# Single substitutions in a minibinder against a Paracoccus DUF6173 protein

The target was a DUF6173 family protein from Paracoccus.

Target sequence: MPAISPDKAICAEAEQAAMLYAAEEVFNHILGRVKAFQAQLPEDHELGLQLADMGAGQALHVRGMSYKNPNIIEFSGMLNGAQQVLIIQHISQLSFLLIAVPPPADQKPYRIGFGADL

Starting minibinder sequence: NSGDSEEERKERLIEAVREYYEMMVRQVDRIKKDLDELVKELEEAEEKVEEDPSEENLKRFYEVRKERAIVYVRYIRMSASVEEVLKELEELQ

Structure prediction before any mutation:
Amino acid sequence: MPAISPDKAICAEAEQAAMLYAAEEVFNHILGRVKAFQAQLPEDHELGLQLADMGAGQALHVRGMSYKNPNIIEFSGMLNGAQQVLIIQHISQLSFLLIAVPPPADQKPYRIGFGADL
Amino acid sequence: NSGDSEEERKERLIEAVREYYEMMVRQVDRIKKDLDELVKELEEAEEKVEEDPSEENLKRFYEVRKERAIVYVRYIRMSASVEEVLKELEELQ
């Protein structure tokens, strides 16, 4: 295959696409991991998310996920099952655990769906 | 807990990965539709430049050409991701 300018042009557009749509790609990967992890949860537990800077024993009970290209990921839910919060991070700052947590008092375990795109 | 055997857990995992795969396929299909529309827009913009090579028409042509190239790369990358998910699904089954 000749290496005429196409390799350089494709590299430039690939870099631009990667920069412009990075959050979407990261989001899709995390969503796949979330769905797989959730499928393995005990029936009396739901998905928790623990950021590296959260205190011991703290977790977000995840209720939703979203992104905004190029670089923003958002997690919404209940901190420690009670306080409604929205976590907003640049994709370069992501470092977290998916963990199994019991549901908040008097609530059934929650399972994240794919929203309208199921 | 009779409802949670290893076989039942594996079946839930397979279903979750299949649902994820199907979601990814729908995303690729949407990108493909956007790409097809941009290909048409590019052809139209090229015709306008051939009829009238004004600064306005040239600017539009280059903008559409760039957008189509970016969306094409996005389509290729997402398609590759779909193939990886399909391999994962096949390995689970």

All structures were predicted, and effects on binding were computed from the modelled interfaces rather than measured.

## Round 1: p.Ala69Val

The substitution p.Ala69Val left predicted binding about level with the starting design, which remained the template, the best design so far. In the binder's second helix, both alanine and valine rested against target Glu13. The extra methyl groups found no new partner.

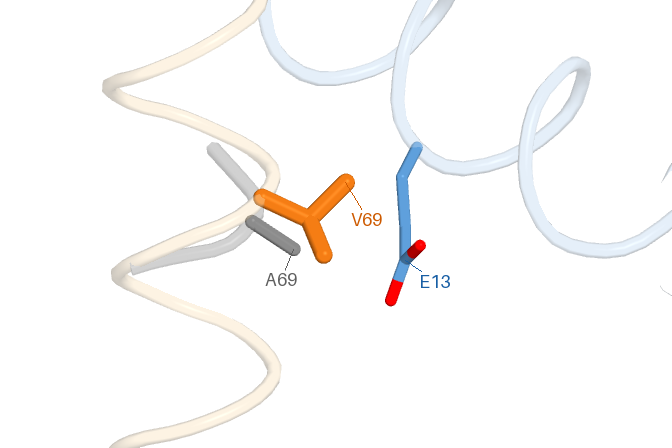
Binder p.Ala69Val beside target Glu13, with the old side chain in gray, the new one in orange and the target in blue. Only one of the repeated predictions is pictured each time, with dashes for its possible hydrogen bonds; some don't hold up in repeat predictions, and the text doesn't count them.

## Round 2: p.Lys66His

The calculation was essentially indifferent to p.Lys66His, and the template was retained. Lys66, in the binder's second helix, only grazed target Gln16, whereas histidine hydrogen-bonded to target Glu13 and Gln16 and lay against Glu13. Such bonds may yield little when they replace bonds to water.

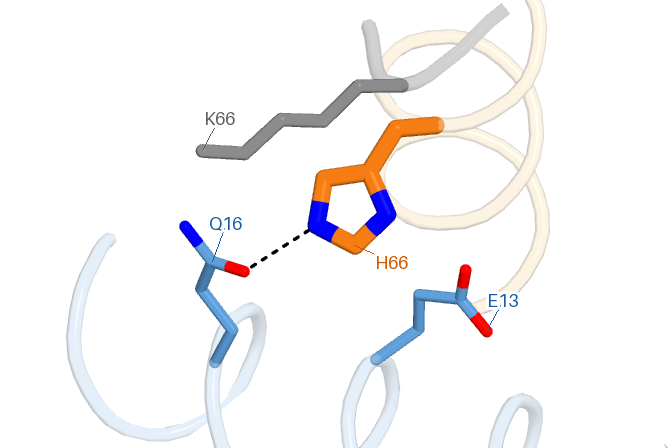
Binder p.Lys66His with target Glu13 and Gln16.

## Round 3: p.Arg12Gln

With p.Arg12Gln, predicted binding was weaker, and the change was dropped. Arg12, in the binder's first helix, had donated a hydrogen bond to the backbone of target Ala39. The shorter glutamine may have been unable to span that gap, but the variant could not be placed reliably on the target, leaving its contacts unknown.

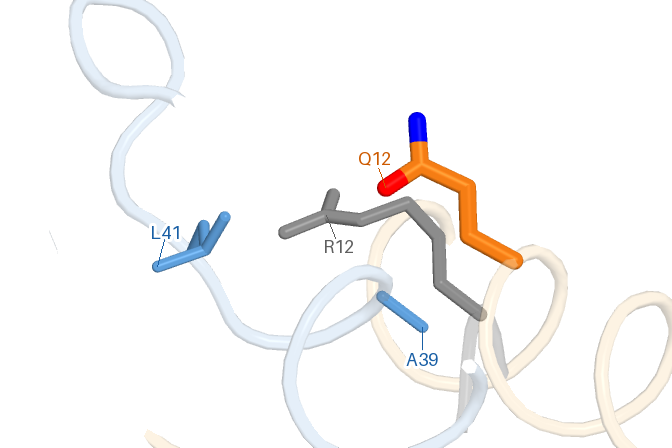
Binder p.Arg12Gln with target Ala39 and Leu41.

## Round 4: p.Ala69Lys

Introducing p.Ala69Lys made little difference to predicted binding, so the template kept alanine. Lysine leaned on target Glu13 just as alanine had. Although their charges were complementary, no salt bridge appeared.

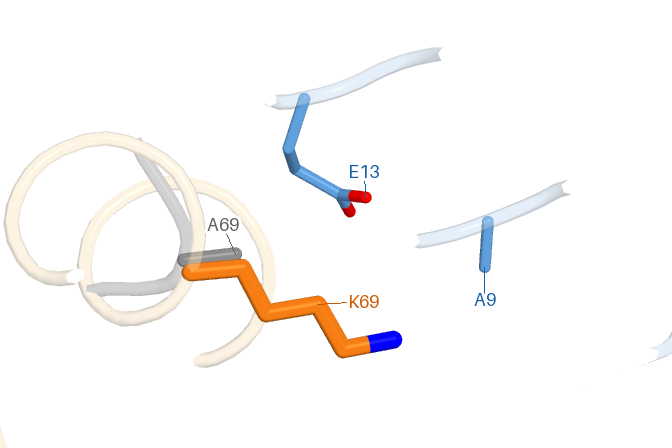
Binder p.Ala69Lys with target Ala9 and Glu13.

## Round 5: p.Glu88Tyr

The substitution p.Glu88Tyr was disfavored by the calculation and set aside. Glu88, late in the binder's second helix, had formed a salt bridge with target Arg33. Tyrosine both removed the charge and added a bulky ring, and the modelled complex was too uncertain to show which mattered.

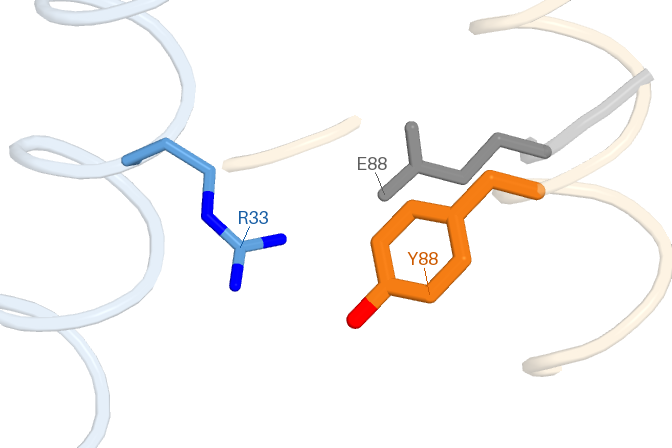
Binder p.Glu88Tyr with target Arg33.

## Round 6: p.Met24Leu

Predicted binding held steady with p.Met24Leu, which was not adopted. From the binder's first helix, methionine and leucine each lay against target Asn28. These similarly sized hydrophobic side chains appeared interchangeable here.

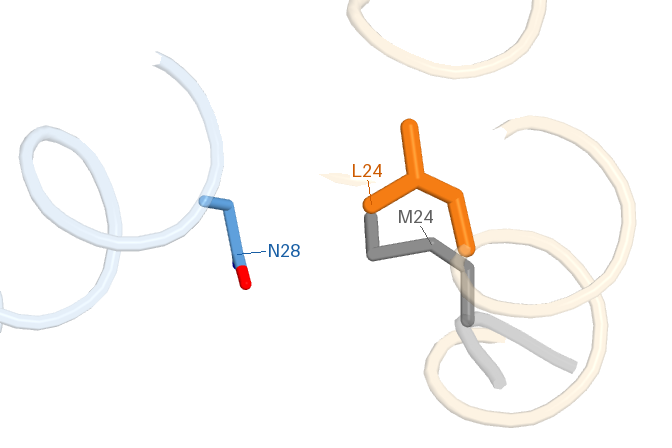
Binder p.Met24Leu with target Asn28.

## Round 7: p.Glu88Phe

The substitution p.Glu88Phe was predicted to diminish binding greatly and was discarded. Phenylalanine could not reproduce the salt bridge to target Arg33, and no dependable binding arrangement emerged. Together with the tyrosine result, this suggested that aromatic rings suited the position poorly.

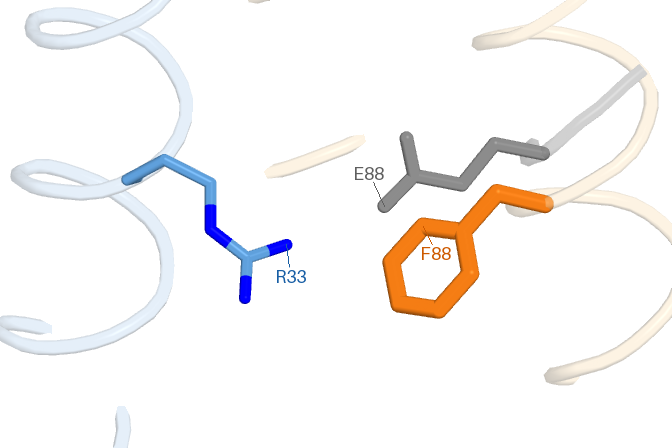
Binder p.Glu88Phe with target Arg33.

## Round 8: p.Ile70Leu

The calculation neither favored nor disfavored p.Ile70Leu, and the template stood. Ile70, in the binder's second helix, touched target Gln16, Ala17 and Leu20. Leucine traded the Leu20 contact for one with target Glu13, apparently an even exchange.

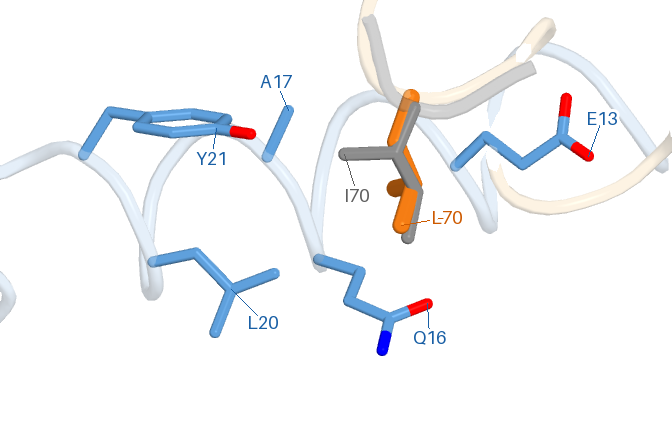
Binder p.Ile70Leu with target Glu13, Gln16, Ala17, Leu20 and Tyr21.

## Round 9: p.Tyr20Arg

After p.Tyr20Arg, predicted binding was weaker, so tyrosine stayed. Tyr20, in the binder's first helix, had hydrogen-bonded to the backbone of target Asn28 and nestled against Asn28, Gly32 and Phe114. Arginine kept only the Gly32 contact, and binder Met24 also parted from target Asn28. A flexible, charged chain seemed a poor replacement for a broad ring tipped with a hydroxyl.

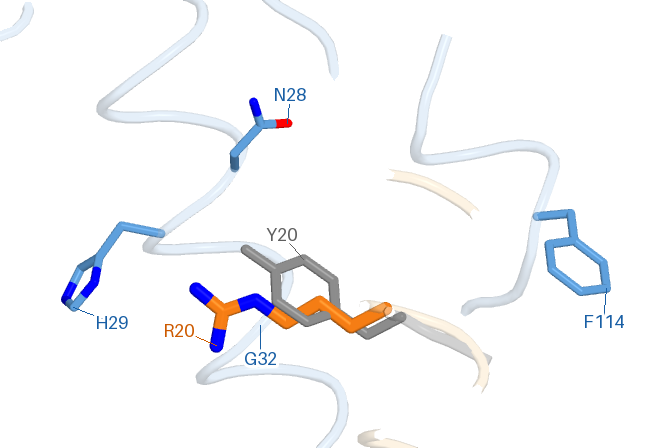
Binder p.Tyr20Arg with target Asn28, His29, Gly32 and Phe114.

## Round 10: p.Ala69Phe

The substitution p.Ala69Phe was predicted to boost binding greatly, and this variant became the template. Phenylalanine preserved the contact with target Glu13 and extended to Ala14. Nearby, binder Val73 gained a contact with target Ala18, while binder Ile70 lost its contact with target Gln16.

Alanines leave a shallow, nonpolar patch on a helix, which an aromatic ring can cover. That may explain the difference from valine and lysine, neither of which had engaged target Ala14.

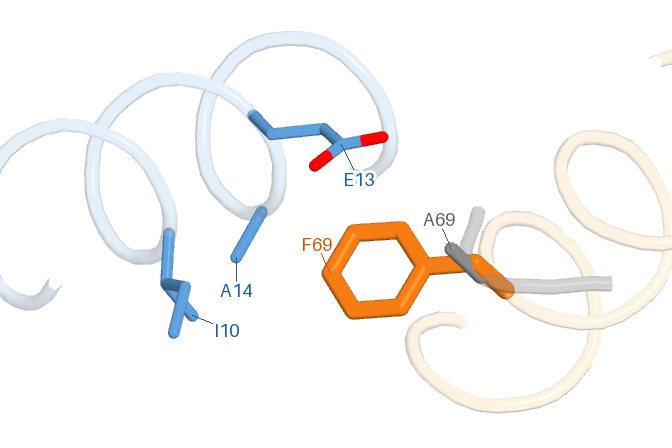
Binder p.Ala69Phe with target Ile10, Glu13 and Ala14.

## Round 11: p.Ile70Leu

Repeated on the Phe69 template, p.Ile70Leu was disfavored by the calculation and was not kept. Both side chains met target Ala17 and Leu20, but distant binder Arg12 lost its packing against target Ala39. The local contacts did not explain the decline. The contrast with round 8 showed that a substitution's predicted effect could depend on its neighbors.

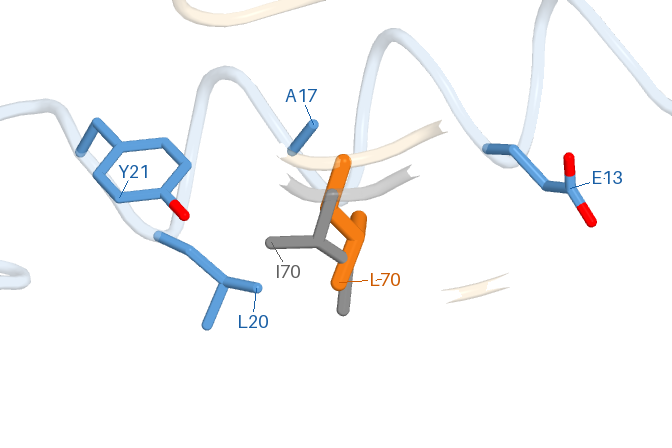
Binder p.Ile70Leu with target Glu13, Ala17, Leu20 and Tyr21.

## Round 12: p.Lys66His

On the Phe69 template, p.Lys66His again left predicted binding about the same and was not carried forward. Lysine had no persistent partner, while histidine hydrogen-bonded to target Glu13. As in round 2, added polar contact brought no evident benefit.

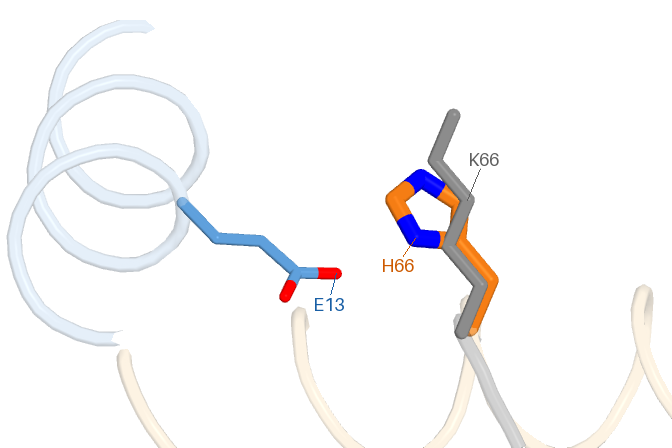
Binder p.Lys66His with target Glu13.

## Round 13: p.Asp4Trp

The substitution p.Asp4Trp was neutral in the calculation, leaving the template unchanged. Asp4, in the binder's N-terminal loop, made no lasting contact, whereas tryptophan settled against target Glu43. A large ring probably gained little by meeting a charged loop residue at the edge of the site.

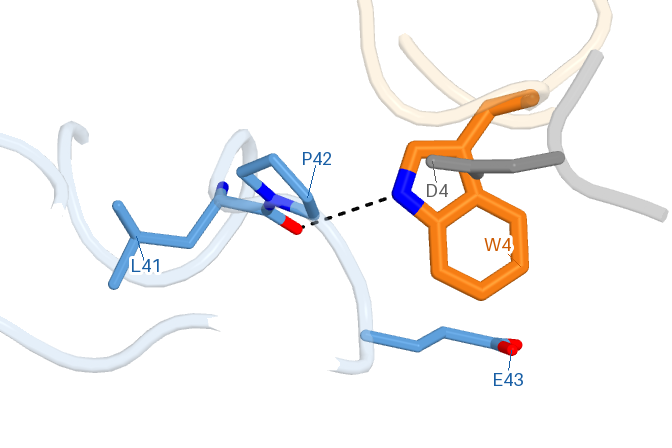
Binder p.Asp4Trp with target Leu41, Pro42 and Glu43.

## Round 14: p.Glu88Ser

Predicted binding scarcely moved with p.Glu88Ser, and the template kept glutamate. Serine gave up the salt bridge to target Arg33 without finding another stable partner, so the bridge appeared dispensable. The earlier tyrosine and phenylalanine penalties may therefore have reflected aromatic bulk more than lost charge, although those rounds used the previous template.

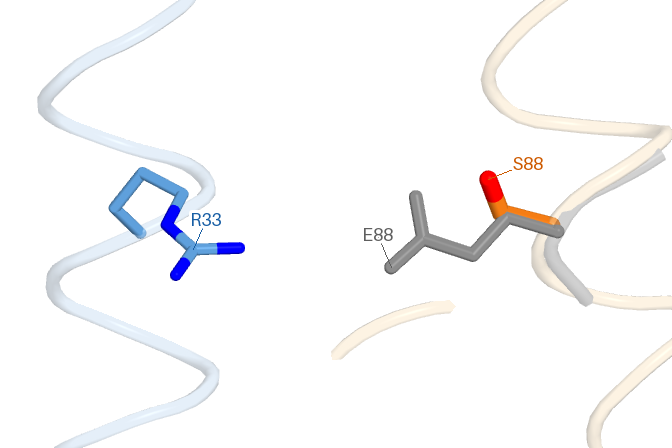
Binder p.Glu88Ser with target Arg33.

## Round 15: p.Ala16Gly

With p.Ala16Gly, predicted binding was far weaker, and the variant was rejected. Ala16, in the binder's first helix, had pressed its methyl group against target Lys35, which glycine only skimmed. A new contact between binder Tyr20 and target Leu31 did not compensate. Glycine probably cost both a snug fit and helix stability.

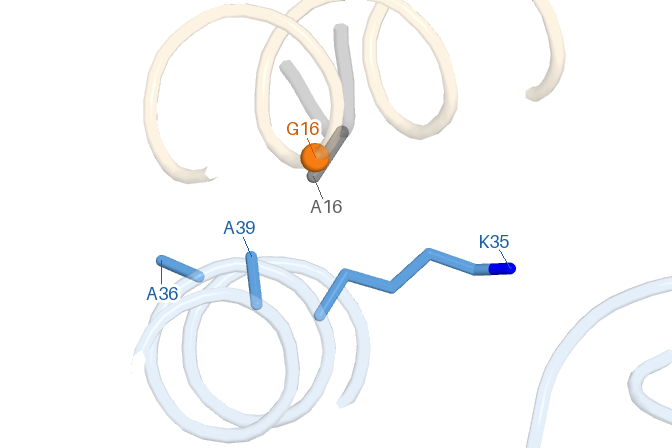
Binder p.Ala16Gly with target Lys35, Ala36 and Ala39.

## Round 16: p.Leu13Phe

The substitution p.Leu13Phe was predicted to diminish binding, so leucine remained. Leu13, in the binder's first helix, sat against target Ala36. Phenylalanine held that contact and reached target Gln40, but the backbone hydrogen bond linking binder Arg9 to Gln40 disappeared. The larger ring may have crowded out a more useful interaction.

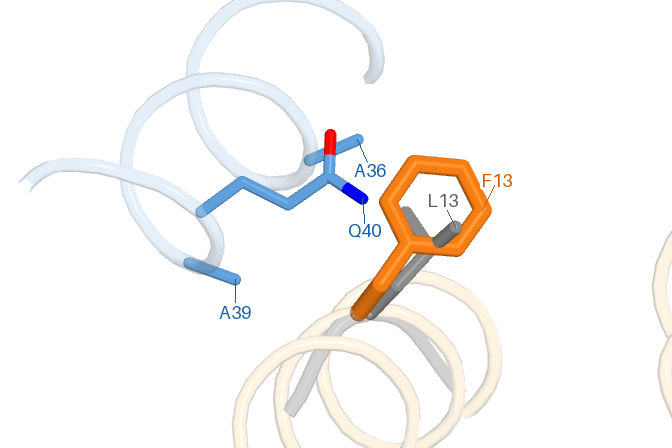
Binder p.Leu13Phe with target Ala36, Ala39 and Gln40.

## Round 17: p.Met23Tyr

With p.Met23Tyr, predicted binding was stronger, and the substitution joined Phe69 in the template. Met23, in the binder's first helix, had rested on target Leu31. Tyrosine retained this contact, reached target loop residues Phe114 and Leu118, and hydrogen-bonded to target Asn28, while binder Gln27 lost its own bond to Asn28. Since the hydrogen bond effectively changed hands, broader hydrophobic packing was the likelier source of the gain.

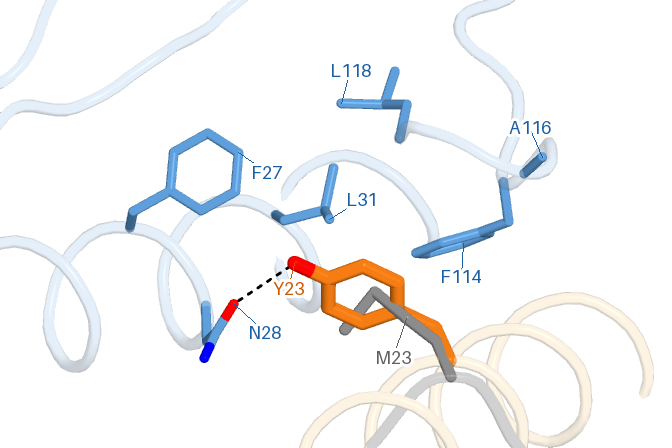
Binder p.Met23Tyr with target residues including Asn28, Leu31, Phe114 and Leu118.

## The final design and the target's preferences

The best design overall carried p.Met23Tyr + p.Ala69Phe, and its predicted binding was far stronger than that of the starting design. Its interface was modelled with confidence.

Final sequence: NSGDSEEERKERLIEAVREYYEYMVRQVDRIKKDLDELVKELEEAEEKVEEDPSEENLKRFYEVRKERFIVYVRYIRMSASVEEVLKELEELQ

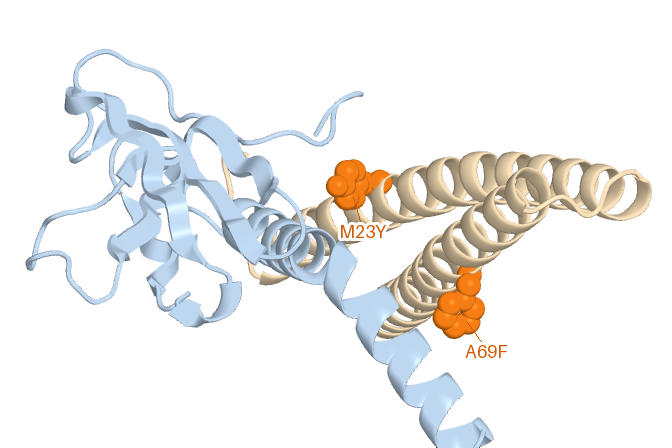
The final complex, with the target in pale blue, the binder in pale orange and the side chains from p.Met23Tyr + p.Ala69Phe as orange spheres.

On the binder's first helix, the predictions favored tyrosines at positions 20 and 23, combining hydrogen bonds to target Asn28 with packing across target Leu31, Gly32, Phe114 and Leu118. They also preferred alanine at 16 against target Lys35, leucine at 13 against target Ala36, and a long arginine at 12 reaching the backbone of target Ala39.

On the second helix, they favored phenylalanine at 69 over target Glu13 and Ala14, with isoleucine beside it at 70 against target Ala17 and Leu20. Binder Val73 covered the target's alanine patch, and binder Arg74 and Arg77 paired with target Glu24 and Glu25, respectively, although these positions were never varied.

The calculation disfavored glutamine at binder position 12, glycine at 16, arginine at 20, aromatic rings at 13 or 88, and leucine at 70 once Phe69 was present. Extra contacts from positions 4 and 66 made little difference. Overall, the predictions favored adding aromatic side chains where they could reach nonpolar target surface, while preserving the close fit of the first helix.